# Side chains at the interface of a minibinder and a peptidylprolyl isomerase

The target is a peptidylprolyl isomerase: MDHNKRGFLATGAAFALSALAGTLAACSKPAPKKTEAKPAPVAAPAPPPPLPDTVTVSLQTTKGEIVILLEQKKAPITVANFLHYLDTHKFDGATFWRSLKDGKTGFVQAGASGLTYPPIAHELTKMTGLSHTDGVISMSRFAPGTATNEFTIMVGDNTYLDAGPKASDNEKLGYAAFGHVIKGMDVVHAILNGRIDKHTREGGWAGQMLAEPVVITKAVRVN

The starting design is a 63-residue minibinder: MEKKIVEIVANDSLDFFFQLIDLYREHKDDDNVIYKITFVGIEEEMTTKEVRELLEKMKKPIG

Here is the predicted structure of the unmutated complex.
Amino acid sequence: MDHNKRGFLATGAAFALSALAGTLAACSKPAPKKTEAKPAPVAAPAPPPPLPDTVTVSLQTTKGEIVILLEQKKAPITVANFLHYLDTHKFDGATFWRSLKDGKTGFVQAGASGLTYPPIAHELTKMTGLSHTDGVISMSRFAPGTATNEFTIMVGDNTYLDAGPKASDNEKLGYAAFGHVIKGMDVVHAILNGRIDKHTREGGWAGQMLAEPVVITKAVRVN
Amino acid sequence: MEKKIVEIVANDSLDFFFQLIDLYREHKDDDNVIYKITFVGIEEEMTTKEVRELLEKMKKPIG
């Protein structure tokens, strides 16, 4: 049971392929002219430009336009995921379907149904430096690490959604804030104040489902 | 078996909750049911008591 021969190699013939053209040149009459015998190395493609610190997007809805500044540097995993859904047109035809009001605060929730890309790692507010203040966009999720494409937009301060001390480990991680509305909070308020479905099922989201979901007709980058 | 398994497979919140509510109505008084939930490919299990608690939690806005 000793070792046997190594099972490979020996001939590095990779050089022969393009060099065959060079050796055929040796069949030519004139002395070769020159020069550095091999061509300059093929330059690697230029690296892509660095990603901008922020990206601005537009959600065009049946109630008007919402323009959102995304914090790409602060929440890079979450923003890249949101832009992936946006750039592949997965938000076109998605709806705002939930409205939660509690006095002067609340949020609206939207997302696409059906097929999802894989869920993403959770980016905590204490790591990003973001907080669930008025106009902030944040990911919805079931457990931490289950966020895909569903998102909320805050009306008023909902900072109880930030990472921090809470009764459960799930709630301690908060929700991944990743940007804020820069234009169209009047549209967000119109969605929040939409008519509630009076056929709401027992339990759960009773009193929180919109009777007429607001359609995102187009979602695009502005910049 | 002593426990009955009911399954939910969902990829969005609305589909998940409609399935959950329908199954909960069917089984709400049966503490021998385990809800096997696959949400966006991630599996978890809940008892009827845990489902009841989740549905109650979701009725209240948390300010």
């Amino acid at each position: 049971m000793d070792h046997n021969k190594r099972g490979f190699l020996a001939t590095g013939a990779a050089f022969a392929l393009s060099a065959l053209a060079g050796t055929l040149a040796a069949c030519s009459k004139p002395a070769p002219k020159k020069t550095e015998a091999k061509p300059a190395p093929v330059a690697a493609p230029a690296p892509p430009p660095p990603l901008p610190d922020t990206v601005t997007v537009s959600l065009q809805t049946t109630k008007g336009e919402i323009v959102i500044l995304l914090e790409q540097k602060k929440a890079p995993i979450t923003v890249a995921n949101f832009l992936h859904y946006l750039d592949t047109h997965k938000f076109d035809g998605a709806t705002f379907w939930r409205s939660l009001k509690d006095g002067k605060t609340g949020f609206v929730q939207a997302g696409a149904s059906g097929l999802t890309y894989p869920p993403i790692a959770h980016e905590l507010t204490k790591m990003t430096g973001l907080s669930h203040t008025d106009g902030v966009i944040s990911m919805s999720r079931f457990a931490p690490g289950t966020a895909t494409n569903e998102f909320t937009i805050m009306v008023g301060d909902n900072t109880y959604l930030d990472a921090g001390p809470k009764a459960s480990d799930n709630e301690k991680l908060g929700y991944a804030a990743f940007g804020h509305v820069i234009k169209g909070m009047d549209v967000v308020h119109a969605i929040l104040n939409g008519r509630i479905d009076k056929h709401t099922r027992e339990g759960g989201w009773a009193g929180q489902m919109l009777a007429e979901p607001v359609v995102i007709t187009k979602a695009v980058r502005v910049n | 078996m002593e426990k009955k398994i009911v399954e939910i497979v969902a990829n969005d919140s609305l589909d998940f909750f409609f399935q959950l509510i329908d199954l909960y109505r069917e089984h709400k008084d049966d503490d021998n049911v385990i809800y096997k939930i696959t949400f966006v490919g991630i599996e978890e299990e809940m008892t009827t008591k845990e489902v009841r608690e989740l549905l109650e939690k979701m009725k209240k806005p948390i300010g």

All structures and effects described here are computer predictions, and binding has not been measured.

## The edges of the interface

Round 1 makes the mutation N11Q in a binder loop, and predicted affinity decreases. Asn11 only grazes the target's Gly114 and Thr116, yet with glutamine the model cannot place the binder reliably. Glutamine carries the same amide one methylene farther out, which may fit poorly here, although such light contacts leave the cause unclear. The starting design remains the parent sequence, the best so far and the one on which the next mutation is made.

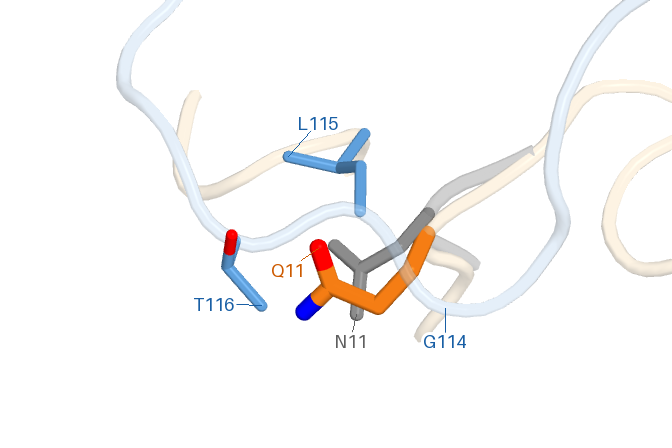
N11Q beside target Gly114, Leu115 and Thr116, with the old side chain in gray, the new one in orange and target residues in blue. Each close-up shows one of several predicted models, with close polar atoms joined by dashes; only those that persist from model to model count as bonds in the text.

In round 2, L54I in the binder's second helix gives a poorer predicted binder and is dropped. Leu54 lies just within reach of target Phe142, while the variant has no dependable bound structure. Isoleucine branches at the beta carbon and generally suits helices less well than leucine, so the cost may arise within the binder itself.

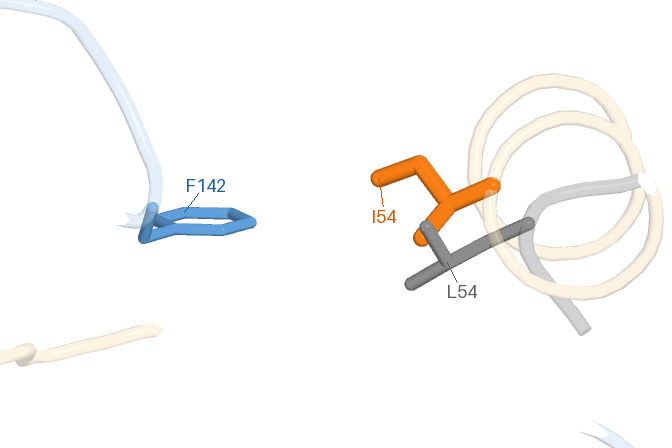
L54I next to target Phe142.

Round 3 tries I42V in the binder's third strand, and predicted affinity is essentially unchanged. Both side chains rest against target Thr146, suggesting that the extra carbon of isoleucine adds little. The parent sequence keeps Ile42.

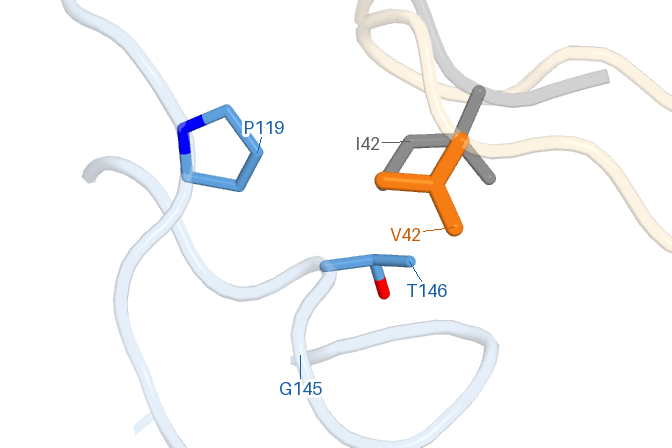
I42V with target Pro119, Gly145 and Thr146.

Round 4 makes the same kind of exchange in the binder's first helix, I21V, and the predicted effect is positive. Ile21 brushes target Glu202, and Val21 is in similarly light contact with target Arg201, Glu202 and Gly204. The gains appear elsewhere: binder Asn11 now packs against target Gly114, and binder Phe17 against target Gly203. A smaller side chain may let the helix settle closer to the target. Val21 enters the parent sequence.

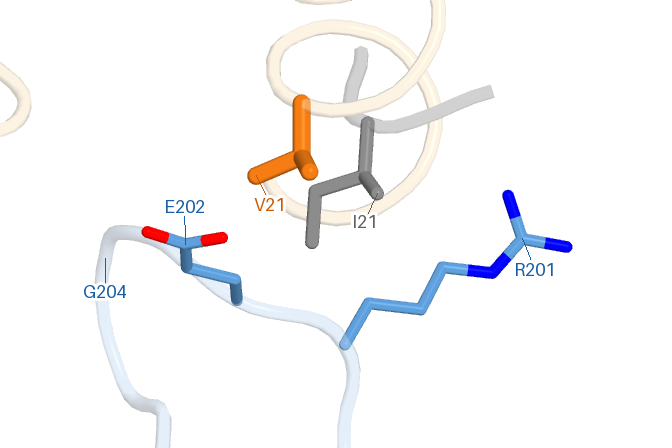
I21V near target Arg201, Glu202 and Gly204.

## The C-terminal tail and the segment around position 40

In round 5, I62P in the binder's C-terminal loop decreases predicted affinity sharply. Ile62 loosely touches target Phe107, Tyr160, Leu161 and Tyr175, whereas Pro62 makes no consistent contact. The salt bridge from binder Lys57 to target Glu171 disappears, as does the hydrogen bond between the backbone of binder Pro61 and target Tyr160. Proline restricts the backbone, and consecutive prolines at 61 and 62 may hold this tail in an unsuitable shape. The variant is set aside.

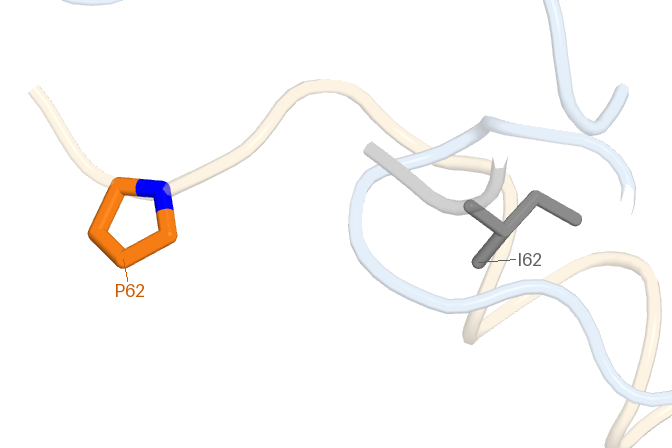
I62P, with the old binder superimposed on the new pose.

Round 6 introduces V40H in the loop after the binder's second strand, and the predicted effect is strongly negative. Val40 nestles among target Leu115, Pro119, Thr146 and Thr148; with histidine, no convincing bound arrangement emerges. Leucine, proline and the threonine methyl groups offer a surface suited to a compact nonpolar side chain, and an imidazole ring is probably too large or too polar for it. Val40 stays.

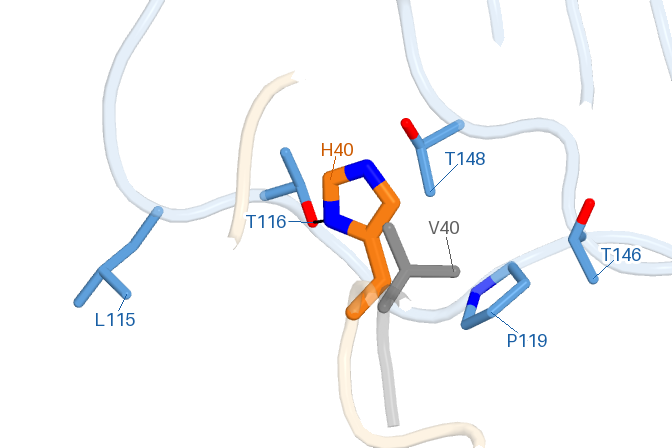
V40H among target Leu115, Thr116, Pro119, Thr146 and Thr148.

Round 7 places P61S in the binder's tail and yields a better predicted binder. Pro61 lies against target Leu100 and Tyr160, with a backbone hydrogen bond to the latter. The backbone of Ser61 bonds to target Arg98 instead. Nearby, the backbone of binder Met58 trades its bond with target Gln208 for bonds with target Arg98 and Trp205. Binder Lys59 meets target Gly204, while binder Ile37 leaves target Phe142.

Because the new hydrogen bonds use the binder's main chain, the benefit probably comes from releasing the proline constraint more than from adding a hydroxyl. Ser61 is carried forward.

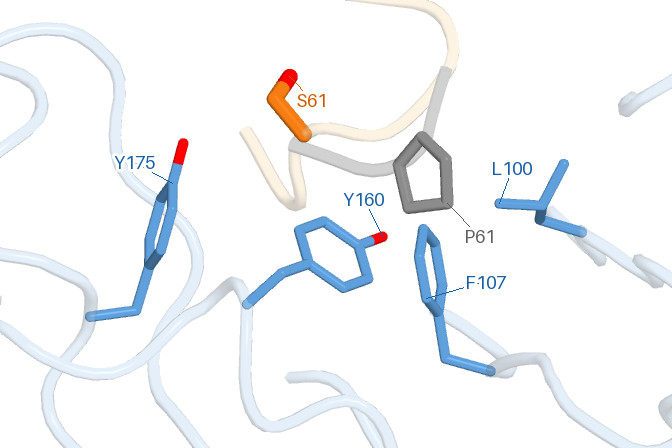
P61S with target Leu100, Phe107, Tyr160 and Tyr175.

With V40K in round 8, predicted affinity decreases steeply. Binder Lys40 contacts target Thr148 and hydrogen bonds to it, but gives up the valine's packing against target Leu115, Pro119 and Thr146. Other contacts shift too: binder Phe39 loses target Thr146, for example, while binder Phe18 gains target Met209. As with histidine, a larger polar residue seems a poor substitute for close nonpolar packing, even when it adds a hydrogen bond. The parent sequence is unchanged.

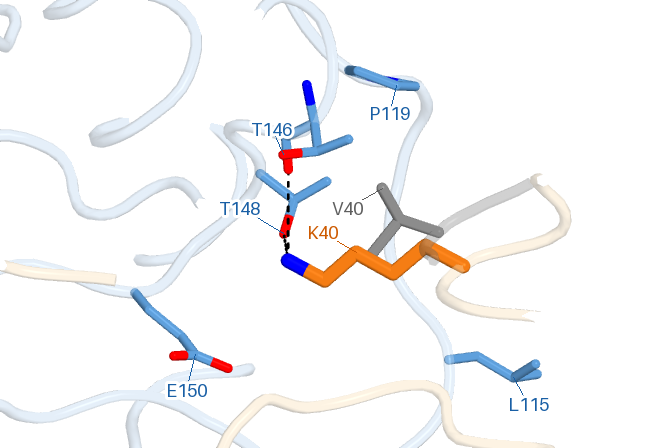
V40K among target Leu115, Pro119, Thr146, Thr148 and Glu150.

Round 9 tests F39V in the binder's second strand, and the result is a poorer predicted binder. Phe39 spans target Phe142 and Thr146, whereas Val39 reaches only Phe142. The neighboring binder Val40 also loses its contact with target Thr146. The aromatic ring appears to supply the reach that seats this segment on the target loop, and Phe39 is retained.

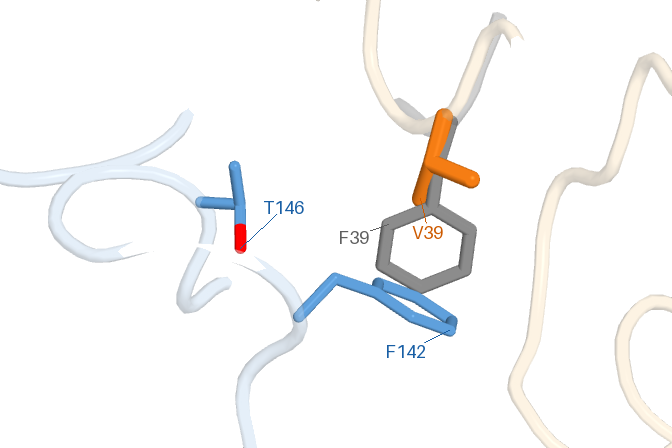
F39V beside target Phe142 and Thr146.

## The first helix and the tail's pocket

Round 10 combines V21L+R25M+F39D+I62K, with a strongly negative predicted effect. In the parent sequence, Val21 and Arg25 of the first helix only skim target Glu202, and binder Phe39 covers target Phe142 and Thr146. Binder Ile62 by now occupies a pocket formed by target Phe107, Thr152, Met154, Leu161 and Tyr175, its backbone bonded to target Ser140.

The variant cannot be positioned with confidence. Putting charges into the largely nonpolar surroundings of positions 39 and 62 is a plausible cause, since charged groups shed water at a high cost, but the four mutations cannot be judged separately. None is kept.

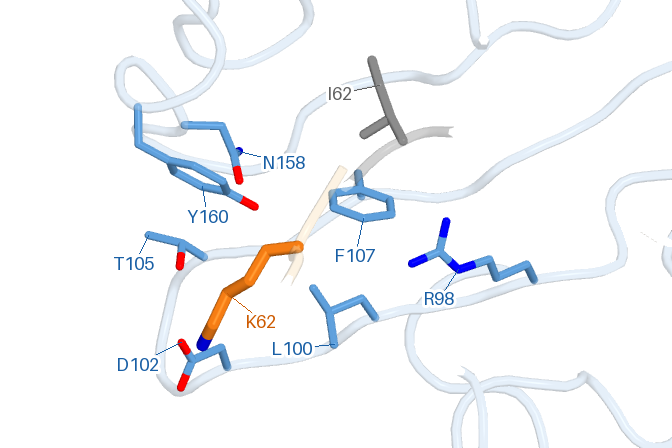
I62K, with the variant overlaid on the earlier design's pose near target Arg98, Leu100, Asp102, Phe107 and Tyr160.

In round 11, F17Y in the binder's first helix increases predicted affinity. Phe17 lies against target Gly203, Gly204, Trp205 and Met209. Tyr17 preserves most of that packing, reaches target Arg201, and hydrogen bonds to the target backbone at Gly203, Trp205 and Ala206. Loops often expose backbone groups that lack a protein partner, and the added hydroxyl appears to satisfy them without sacrificing the ring. Although binder Lys59 loses its packing with target Gly204, Tyr17 joins the parent sequence.

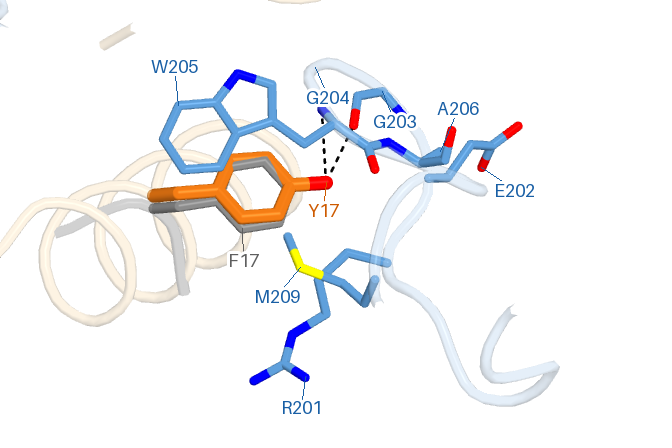
F17Y against the target loop from Arg201 to Ala206, together with target Met209.

Round 12 applies V40M+I42V+K59R+I62M and produces a much poorer predicted binder. Binder Met40 retains only target Thr148 from the valine's site, and binder Val42 loses target Pro119 and scarcely reaches Thr146. Binder Arg59 keeps the lysine's backbone bond to target Gln208. Binder Met62 still fills the pocket and adds a backbone bond to target Tyr175. Elsewhere, hydrogen bonds from binder Asp12 to target Gly114 and from binder Met58 to target Arg98 are lost.

Position 40 is a reasonable suspect given rounds 6 and 8, though this combination does not isolate it. The parent sequence stands.

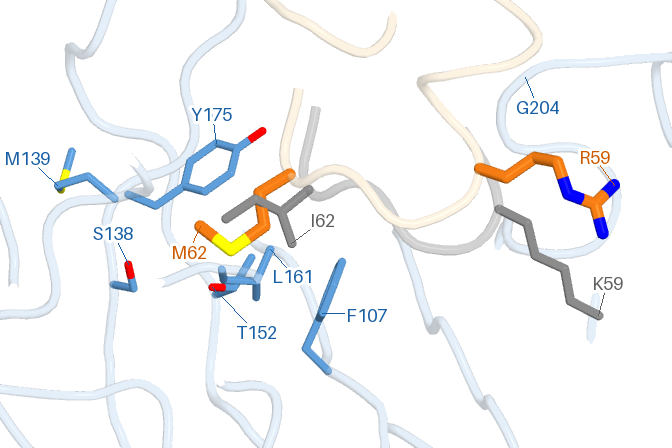
I62M and K59R with target Phe107, Ser138, Thr152, Leu161, Tyr175 and Gly204.

Round 13 brings together L14K+I42V+I62P+G63I, and predicted affinity increases. In the binder's first helix, Lys14 contacts target Trp97 and Met209 as leucine does, presumably through its hydrocarbon stem. Binder Val42 keeps target Thr146 but loses Pro119.

The tail changes more. Binder Pro62 sits against target Phe107, Ser140, Thr152 and Tyr175, and its backbone bonds to target Arg98 and Gln109 in place of Ser140. Where binder Gly63 makes only glancing contact, Ile63 packs against target Arg141, Phe142 and Trp205 and forms a backbone bond to target Tyr175. Among other shifts, binder Tyr17 moves a hydrogen bond from target Gly203 to Arg201, and target Phe142 gains binder Ile37 while losing binder Ser13 and Met58.

All four mutations are carried forward, and none can take the credit alone. Compare round 5: Pro62 now lies between serine and isoleucine instead of proline and glycine, which suggests that its effect depends on its neighbors.

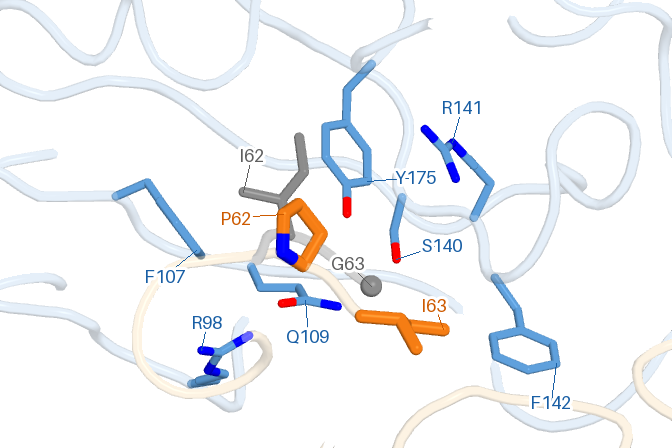
I62P and G63I with target Arg98, Phe107, Gln109, Ser140, Arg141, Phe142 and Tyr175.

## The third strand and the second helix

Round 14 makes E44V in the binder's third strand, and the predicted effect is neutral. Glutamate and valine both lean on target Phe142, while binder Leu54 loses its contact with that ring. Position 44 seems able to supply this packing with or without a charge. Glu44 remains.

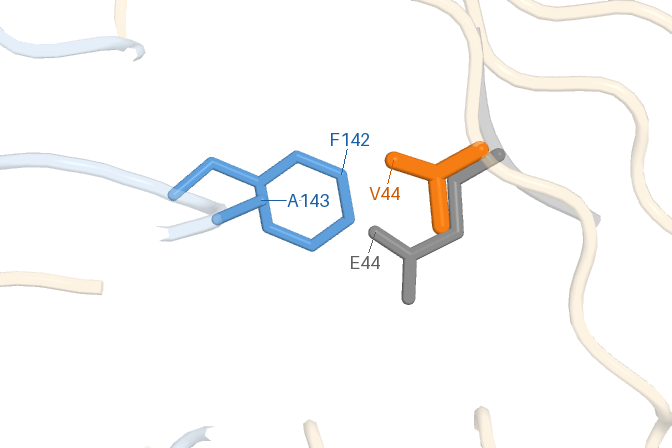
E44V beside target Phe142 and Ala143.

After V42H in round 15, predicted affinity stays about level. Binder His42 keeps the contact with target Thr146 and extends to target Phe142 and Ala143. Binder Leu54 again parts from target Phe142, and binder Arg25 and Lys57 are no longer close to the like charges of target Arg201 and Arg141, respectively. These changes bring no net predicted gain, so the parent sequence keeps Val42.

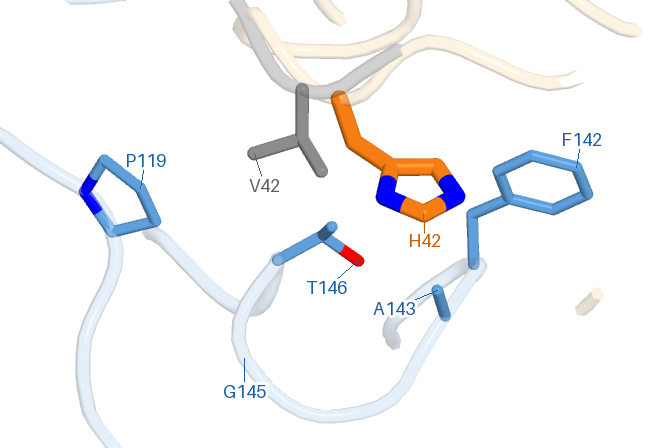
V42H with target Pro119, Phe142, Ala143, Gly145 and Thr146.

Round 16 puts K60R at the end of the binder's second helix, with no appreciable predicted effect. Either residue forms a salt bridge with target Asp102, and both packs against and bonds through its backbone to target Tyr160. Only lysine also rests on target Leu100. Preserving the charge and the backbone bond appears sufficient, and Lys60 is retained.

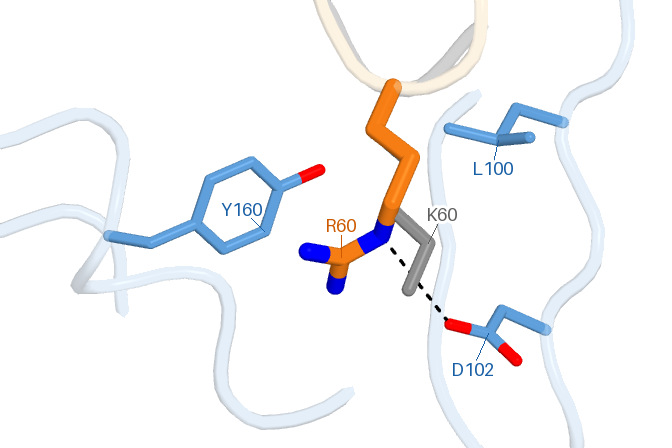
K60R near target Leu100, Asp102 and Tyr160.

## The interface as a whole

The best design overall comes from round 13, carries L14K+F17Y+I21V+I42V+P61S+I62P+G63I, and is a far better predicted binder than the start, with a confidently modelled interface.

Its sequence is: MEKKIVEIVANDSKDFYFQLVDLYREHKDDDNVIYKITFVGVEEEMTTKEVRELLEKMKKSPI

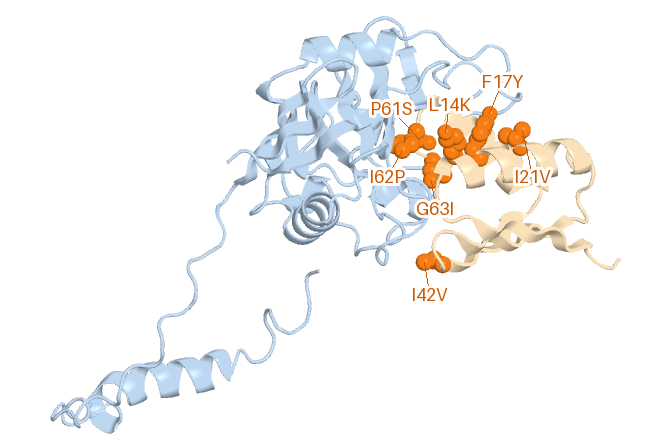
The final complex, with the target in pale blue, the binder in pale orange and side chains that differ from the start as orange spheres.

The predictions favor a binder that holds this target through its first helix, the segment around position 40, and its tail. On the helix, they favor tyrosine at 17, with a ring to pack against target Trp205 and Met209 and a hydroxyl for the target's loop backbone, along with a small valine at 21. Against target Phe142, Thr146 and their surroundings, they favor an aromatic residue at 39 and a compact nonpolar valine at 40. In the tail, they favor serine over proline at 61, with the backbone available to target Arg98, followed by nonpolar residues at 62 and 63. The best combination tested has Pro62 beside target Phe107 and Tyr175, and Ile63 against target Phe142 and Trp205.

Binder positions 42 and 44 tolerate the substitutions tried, and position 60 accepts lysine or arginine opposite target Asp102. The predictions disfavor larger or polar residues at 40, removal of the ring at 39, consecutive prolines at 61 and 62, and the combination that places charges at 39 and 62. They also favor keeping binder Asn11 and Leu54, where even conservative mutations decrease predicted affinity.